Substitutions in a minibinder against cytochrome c-553I

The target was bacterial cytochrome c-553I.

Target sequence: MARRLRAVATAAAILCGATIGLQAAAQQAQETPSEDELYERPYIGEICGDNVVSRKLYNGARRYGNFCHRCHGEAGLGSSFAPSLVDSLRRLSREQFEDVVVNGRKNLVAGQEKVMPSFGHVTDVVLYREDIYAYLKAVSDGELKPGPLQRGCES

Starting binder sequence: PTLEEELEQLRKDFKQFKKDFKEFKKIAKNPGPDFRKAKNKMLREWGRTMQAVLELKEDADPEDLKELEKMEKELTEVYKFVLSV

Here is the predicted structure of the unmutated complex.
Amino acid sequence: MARRLRAVATAAAILCGATIGLQAAAQQAQETPSEDELYERPYIGEICGDNVVSRKLYNGARRYGNFCHRCHGEAGLGSSFAPSLVDSLRRLSREQFEDVVVNGRKNLVAGQEKVMPSFGHVTDVVLYREDIYAYLKAVSDGELKPGPLQRGCES
Amino acid sequence: PTLEEELEQLRKDFKQFKKDFKEFKKIAKNPGPDFRKAKNKMLREWGRTMQAVLELKEDADPEDLKELEKMEKELTEVYKFVLSV
Repeated sequence: MARRLRAVATAAAILCGATIGLQAAAQQAQETPSEDELYERPYIGEICGDNVVSRKLYNGARRYGNFCHRCHGEAGLGSSFAPSLVDSLRRLSREQFEDVVVNGRKNLVAGQEKVMPSFGHVTDVVLYREDIYAYLKAVSDGELKPGPLQRGCES
Repeated sequence: PTLEEELEQLRKDFKQFKKDFKEFKKIAKNPGPDFRKAKNKMLREWGRTMQAVLELKEDADPEDLKELEKMEKELTEVYKFVLSV
């Protein structure tokens, strides 16, 4: 029983183009970090997988291992010799971190003097200071896990 | 980016770095309360610029290598100055 033909061809193509353009623009705006964000989190754009990182973060982790790990422990997690940098970077600004690395720091804790030595004359530490910070900040923010890194973000 | 494109960017960055170092020298002659911040900023620029020089040297042809070695020598002298103040 019955019938009804009605041709409804047509007219979906024009609307798809407009919506795609708006979504792409919104995604690009959301994916573009501000200069302030890049300054405070210089690991942005440097991680492309689970512990798969750019040369920048790989070099930072290596210099951390060579110069900092002996006192501050694996991935900045702390030791009996020095506090957790992962915890400290939740409170310290980048500029405060950079100042301490170059100039050192003395603290009095429970009647004992704690000393972070100056690294301002250690060329490799100063040269890679931003990369060391980027690595430690990424661990502090939960964007990297402790453990081996792989290079894989080629550009 | 190609090696040529990276070298052109480095030339621009190195020119800007030299301008910023000229300003830093003025600050270092009359240090204010922001001197440590200016020194940290100068060392940050130095580190990025020197890293770019060292990375490009790995693959540079002989003509570009001479230019990069000249930049490296200038950057080394800037580092020595910044540490001395």

All structures were predicted, and every outcome was computed from their interfaces rather than measured.

The first design, R48->H in the binder's second helix, left predicted affinity about the same. Arginine had formed a salt bridge with target E130 but lay near the like-charged target R94. Histidine avoided that repulsion and hydrogen-bonded to E130, so loss and gain may have cancelled. The starting design remained the running best.

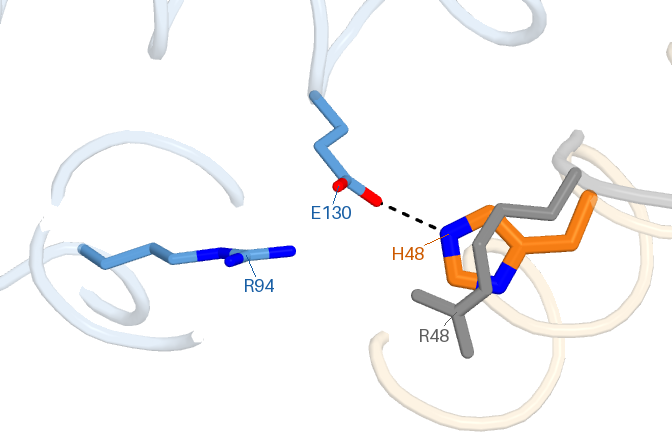
R48->H beside target R94 and E130, with the old side chain gray, the new one orange and target residues blue. Each close-up shows one of several predicted models, with close polar atoms joined by dashes; the description keeps to bonds found in a majority of the models.

N40->H, in the same helix, was predicted to weaken binding greatly. Asparagine had rested against target E98 and hydrogen-bonded to target R129. The variant could not be placed reliably, but a bulkier ring may not fit where the compact amide did.

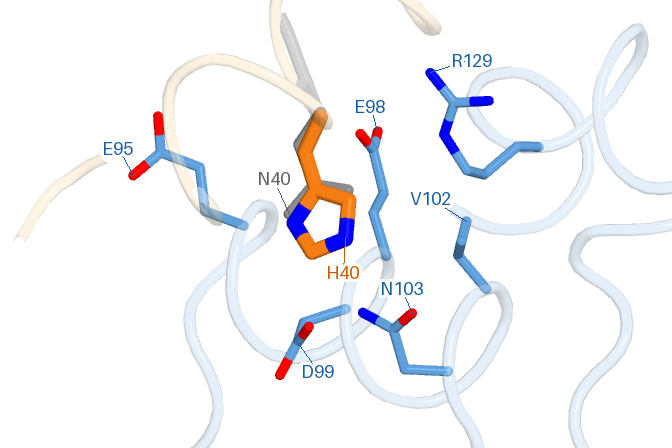
N40->H with target E98, R129 and neighbors.

With R44->Y, one turn along, the modelled interface deteriorated sharply. Arginine had hydrogen-bonded to target Y39 and paired with target E98, despite the nearby positive R94 and R129 of the target. Tyrosine could not supply that salt bridge, a possible cause, although its binding geometry was uncertain.

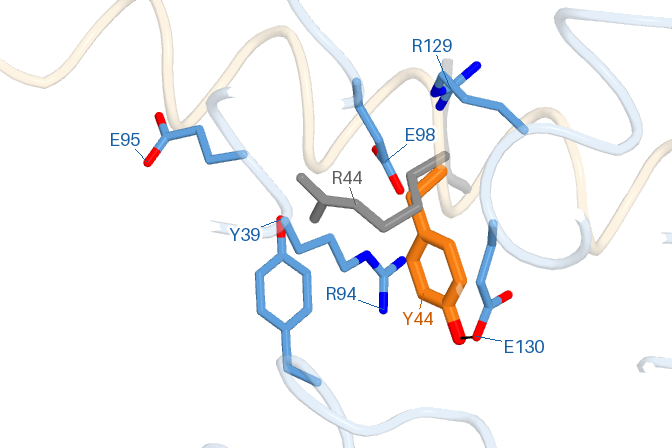
R44->Y with target Y39, R94, E98 and R129.

N40->S/L43->F was far inferior by the score. Serine shortened the side chain that had reached target R129, while phenylalanine enlarged a leucine seated against target V102 and V126. No dependable complex emerged, and either substitution could have been responsible.

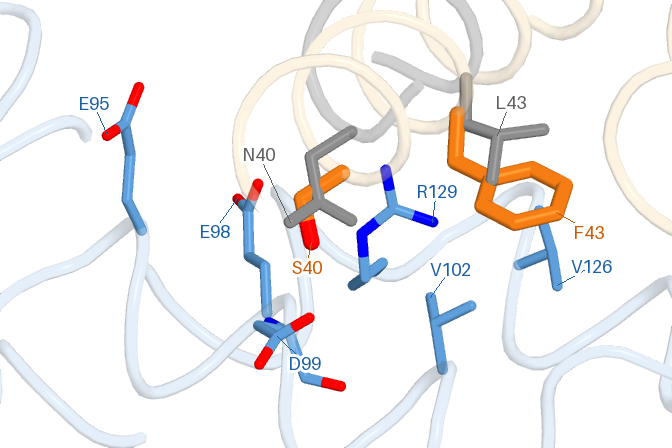
N40->S/L43->F with target E98, V102, V126 and R129.

G47->A was expected to enhance affinity. Glycine, in the second helix, had only grazed target L127, whereas the alanine methyl group nestled against it. The gain probably came from filling a small hydrophobic gap, perhaps helped by alanine's greater preference for helices. This design became the running best.

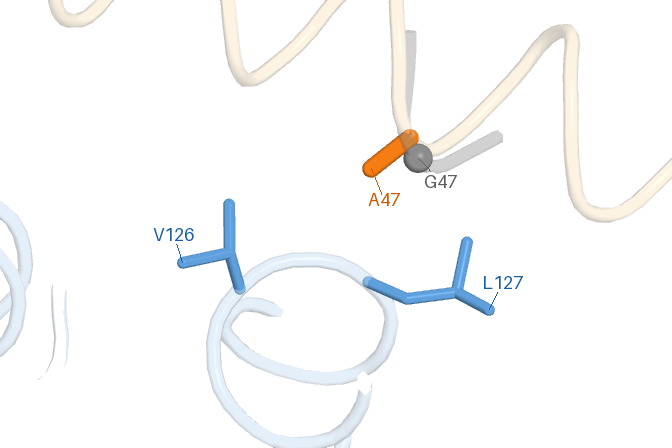
G47->A with target V126 and L127.

A47->G/Q51->K was predicted to weaken binding. Binder Q51 had hydrogen-bonded to the backbone of target L127 and to target D131. Lysine stayed against target L127 and Y128 and formed a salt bridge with D131, but lost the backbone bond. Since the helpful methyl at position 47 also disappeared, lysine's own effect was unclear.

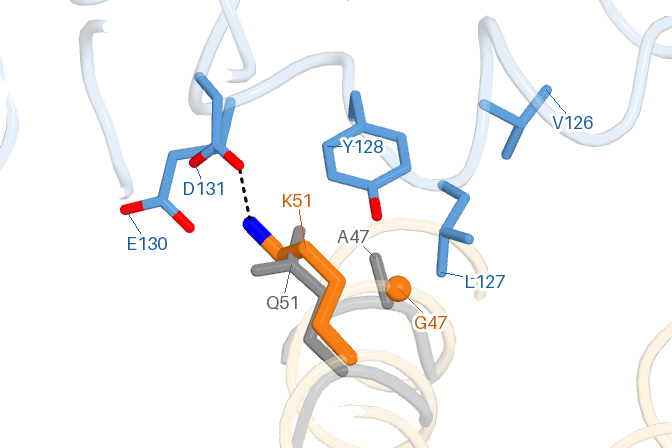
A47->G/Q51->K with target L127, Y128 and D131.

The modelled interface deteriorated greatly with K37->F/Q51->D. Phenylalanine, early in the second helix, lay against target E95 as lysine had. The short aspartate paired with target R55 but gave up glutamine's contacts with target L127, Y128 and D131. Binder E55 and E58 lost their hold on that arginine, and binder R36 left target N103, although binder N40 gained a hydrogen bond to E95. The new salt bridge may thus have displaced existing contacts, but neither substitution was tested alone.

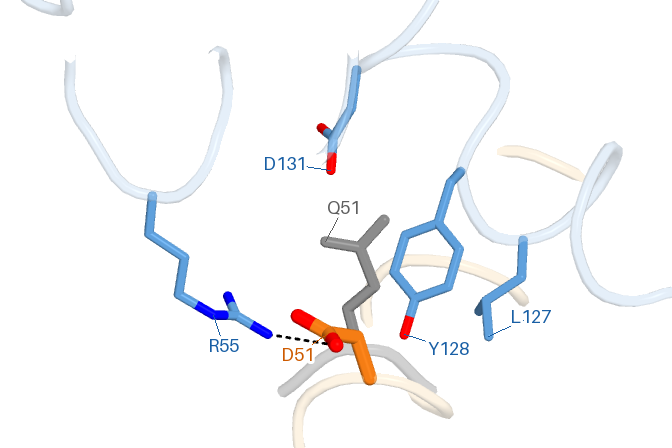
Q51->D with target R55, L127, Y128 and D131.

L43->Y/R44->K was expected to reduce affinity substantially. Tyrosine still met target V102 and V126, and lysine kept the hydrogen bond to target Y39, but the salt bridge with target E98 vanished. Binder N40 traded a hydrogen bond to target R129 for one to target D99, binder Q51 lost its bond to target D131, and binder Y79 left target T123. The larger ring, the shorter cation or both may have shifted the binder.

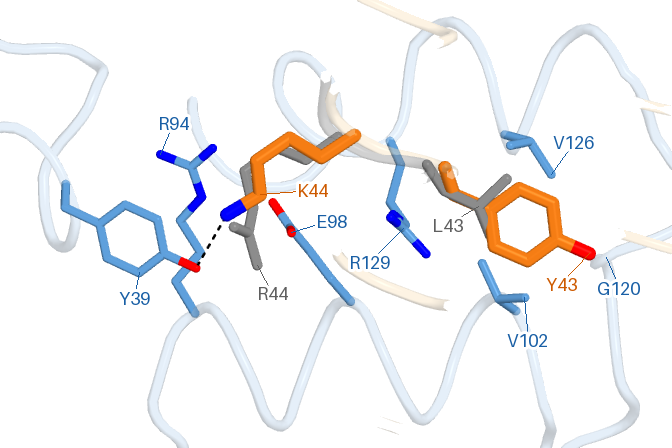
L43->Y/R44->K with target Y39, E98, V102 and V126.

L43->A/Y79->D scored far below the running best. Y79, in the binder's third helix, had covered target T123 and V126 and hydrogen-bonded to the backbone of target G120. The variant's placement was unreliable, but shrinking both side chains presumably exposed the hydrophobic surface around V126, which aspartate would suit poorly.

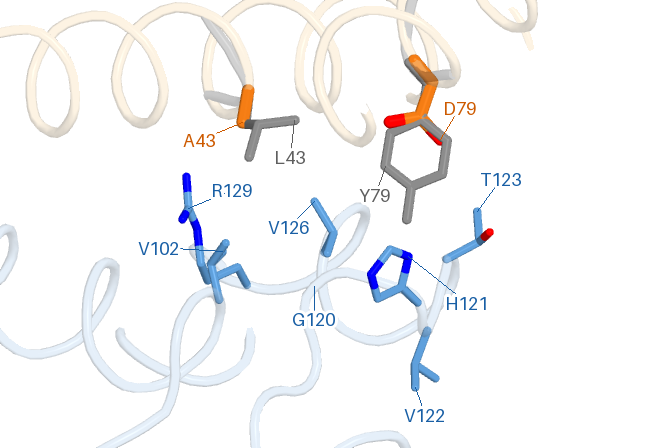
L43->A/Y79->D laid onto the earlier design's pose, with target V102, G120, T123 and V126.

For A47->M, predicted binding was much weaker, and the complex could not be modelled with confidence. The space beside target L127 had accepted a methyl group but probably lacked room for methionine's long side chain.

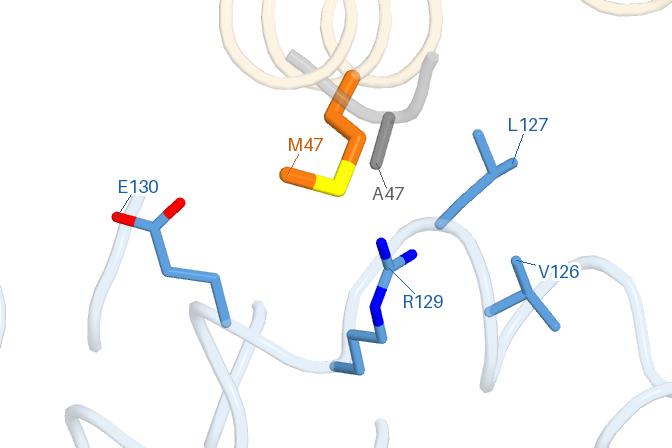
A47->M with target V126 and L127.

A47->V/E55->R was also far inferior by the score, with no trustworthy binding geometry. Branched valine may have crowded target L127. Farther along the second helix, binder E55 had touched target R55, so the substitution could also have set two positive charges together. The two effects could not be separated.

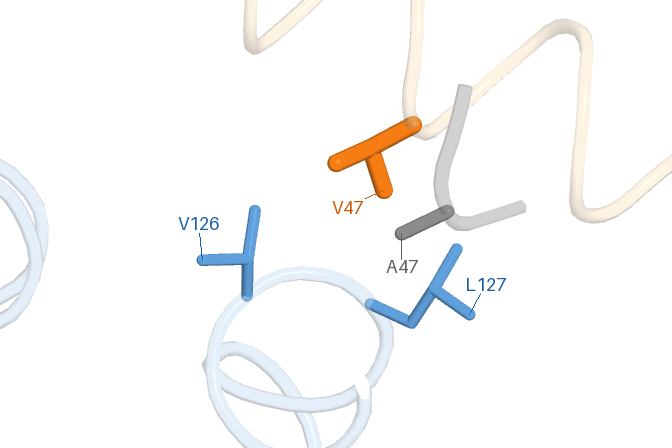
A47->V with target V126 and L127.

R36->Y/R44->Y was predicted to weaken binding severely. Binder R36, in the second helix, had formed a salt bridge with target D99 and touched target N103. The design removed the positive partners of both D99 and E98 on the target, and its docking was uncertain. Because R44->Y alone had already been very damaging in the predictions, little could be learned about position 36.

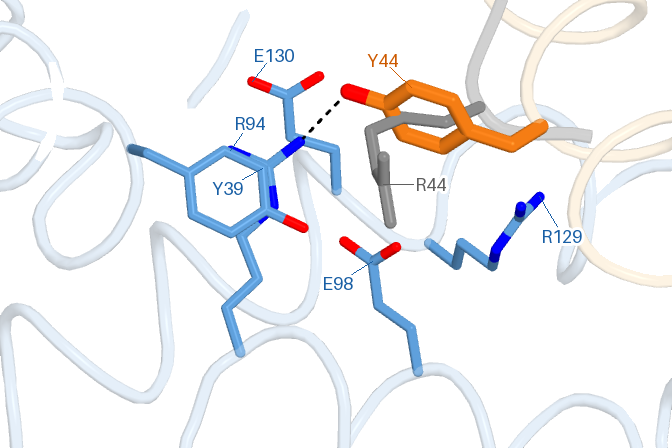
R44->Y with target Y39, R94 and E98.

With R44->K/E58->I, the modelled interface deteriorated markedly and lost any well-defined arrangement. Isoleucine could not preserve the salt bridge from binder E58, in the second helix, to target R55. Lysine may again have missed target E98, suggesting that charge alone could not replace arginine, although lysine was never tested by itself.

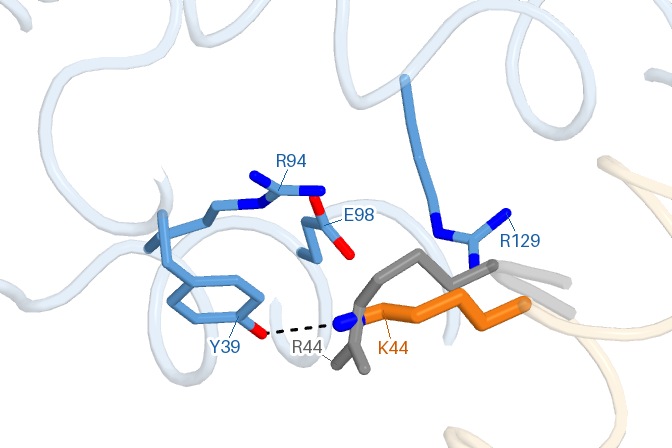
R44->K with target Y39, R94 and E98.

A47->G/L83->M left expected affinity essentially unchanged. Methionine, in the third helix, lay against the target loop residues G120 and H121, as leucine had, while glycine again loosened the contact with target L127. Since alanine had outscored glycine, methionine may have offset that loss, though its contacts did not show how. The running best kept A47 and L83.

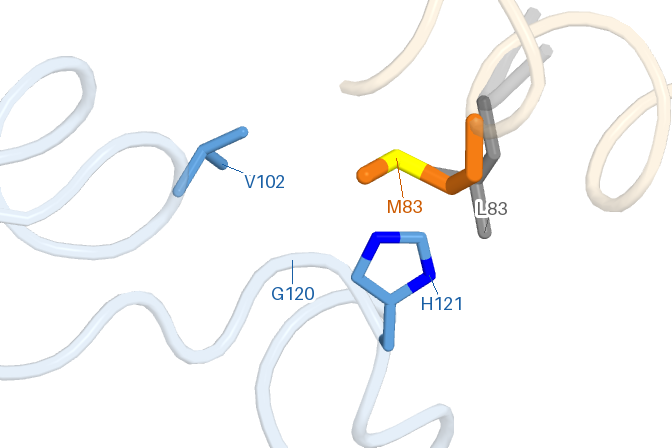
L83->M with target V102, G120 and H121.

N40->Q/R44->L was expected to reduce affinity greatly. Glutamine lengthened the amide that had bonded to target R129, and leucine could offer neither a hydrogen bond to target Y39 nor a charge for target E98. With the modelled complex in doubt, disruption of this polar cluster was only a plausible explanation.

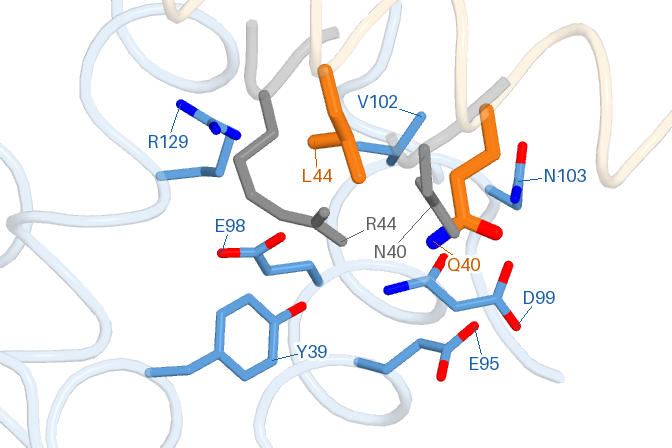
N40->Q/R44->L with target Y39, E98 and R129.

Predicted binding fell steeply with W46->K. The tryptophan, in the second helix, had spread over target V126 and L127. The variant found no convincing placement, probably because a slender, charged side chain could not replace a broad ring on this hydrophobic patch.

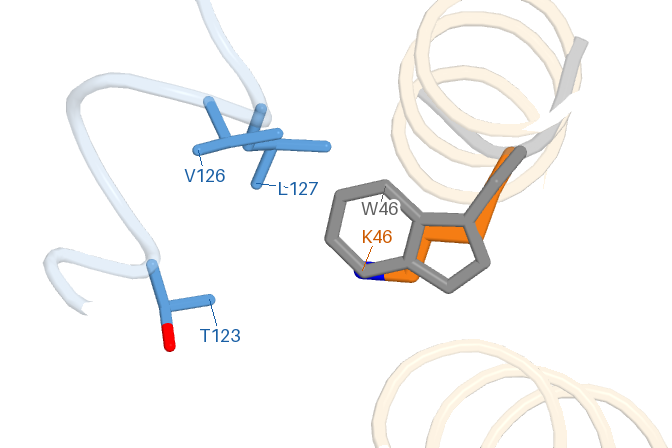
W46->K laid onto the earlier design's pose, with target T123, V126 and L127.

The modelled interface improved with E45->Q/L83->M. Position 45, in the second helix, made no lasting target contact as either residue. Flexible methionine kept the contacts with target G120 and H121 and now also reached target V102. That added packing was a plausible source of the gain, but an indirect effect of removing the glutamate charge could not be excluded. Both substitutions entered the running best.

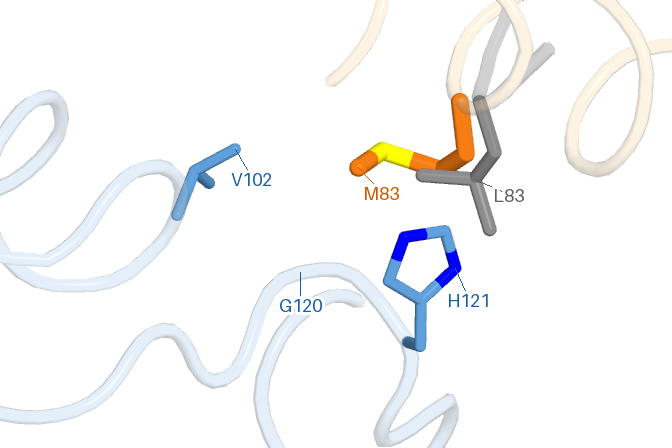
L83->M with target V102, G120 and H121.

This design, carrying E45->Q/G47->A/L83->M, was the best overall. Its interface was confidently modelled, and it was far superior to the starting design by the score.

Final binder sequence: PTLEEELEQLRKDFKQFKKDFKEFKKIAKNPGPDFRKAKNKMLRQWARTMQAVLELKEDADPEDLKELEKMEKELTEVYKFVMSV

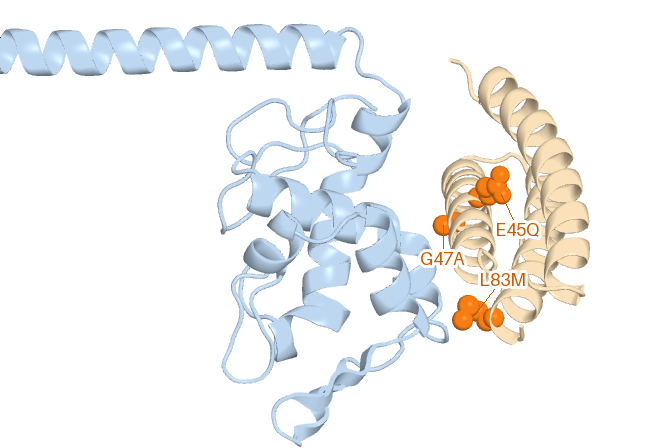
The final complex, with the target pale blue, the binder pale orange and the side chains that differ from the start as orange spheres.

The predictions favored a closely fitted hydrophobic center over target V102, V126 and L127, supplied by binder L43, W46, A47 and M50. Position 46 suited a broad ring rather than lysine, and position 47 suited alanine, with glycine apparently too small and methionine too large. From the third helix, Y79 and M83 extended this surface to the target loop around G120, although methionine's advantage was never isolated.

Around that center, the predictions favored polar side chains of the right reach: N40 for target R129, R44 for target Y39 and E98, and Q51 for the target L127 backbone and D131. Binder R36 paired with target D99, and binder E55 and E58 with target R55, while position 48 tolerated histidine. Every design that replaced N40, L43, R44 or Q51 scored lower, though often with a second substitution present. The modelled results argued for keeping these residues, and against crowding the center or trading established hydrogen bonds for a new salt bridge.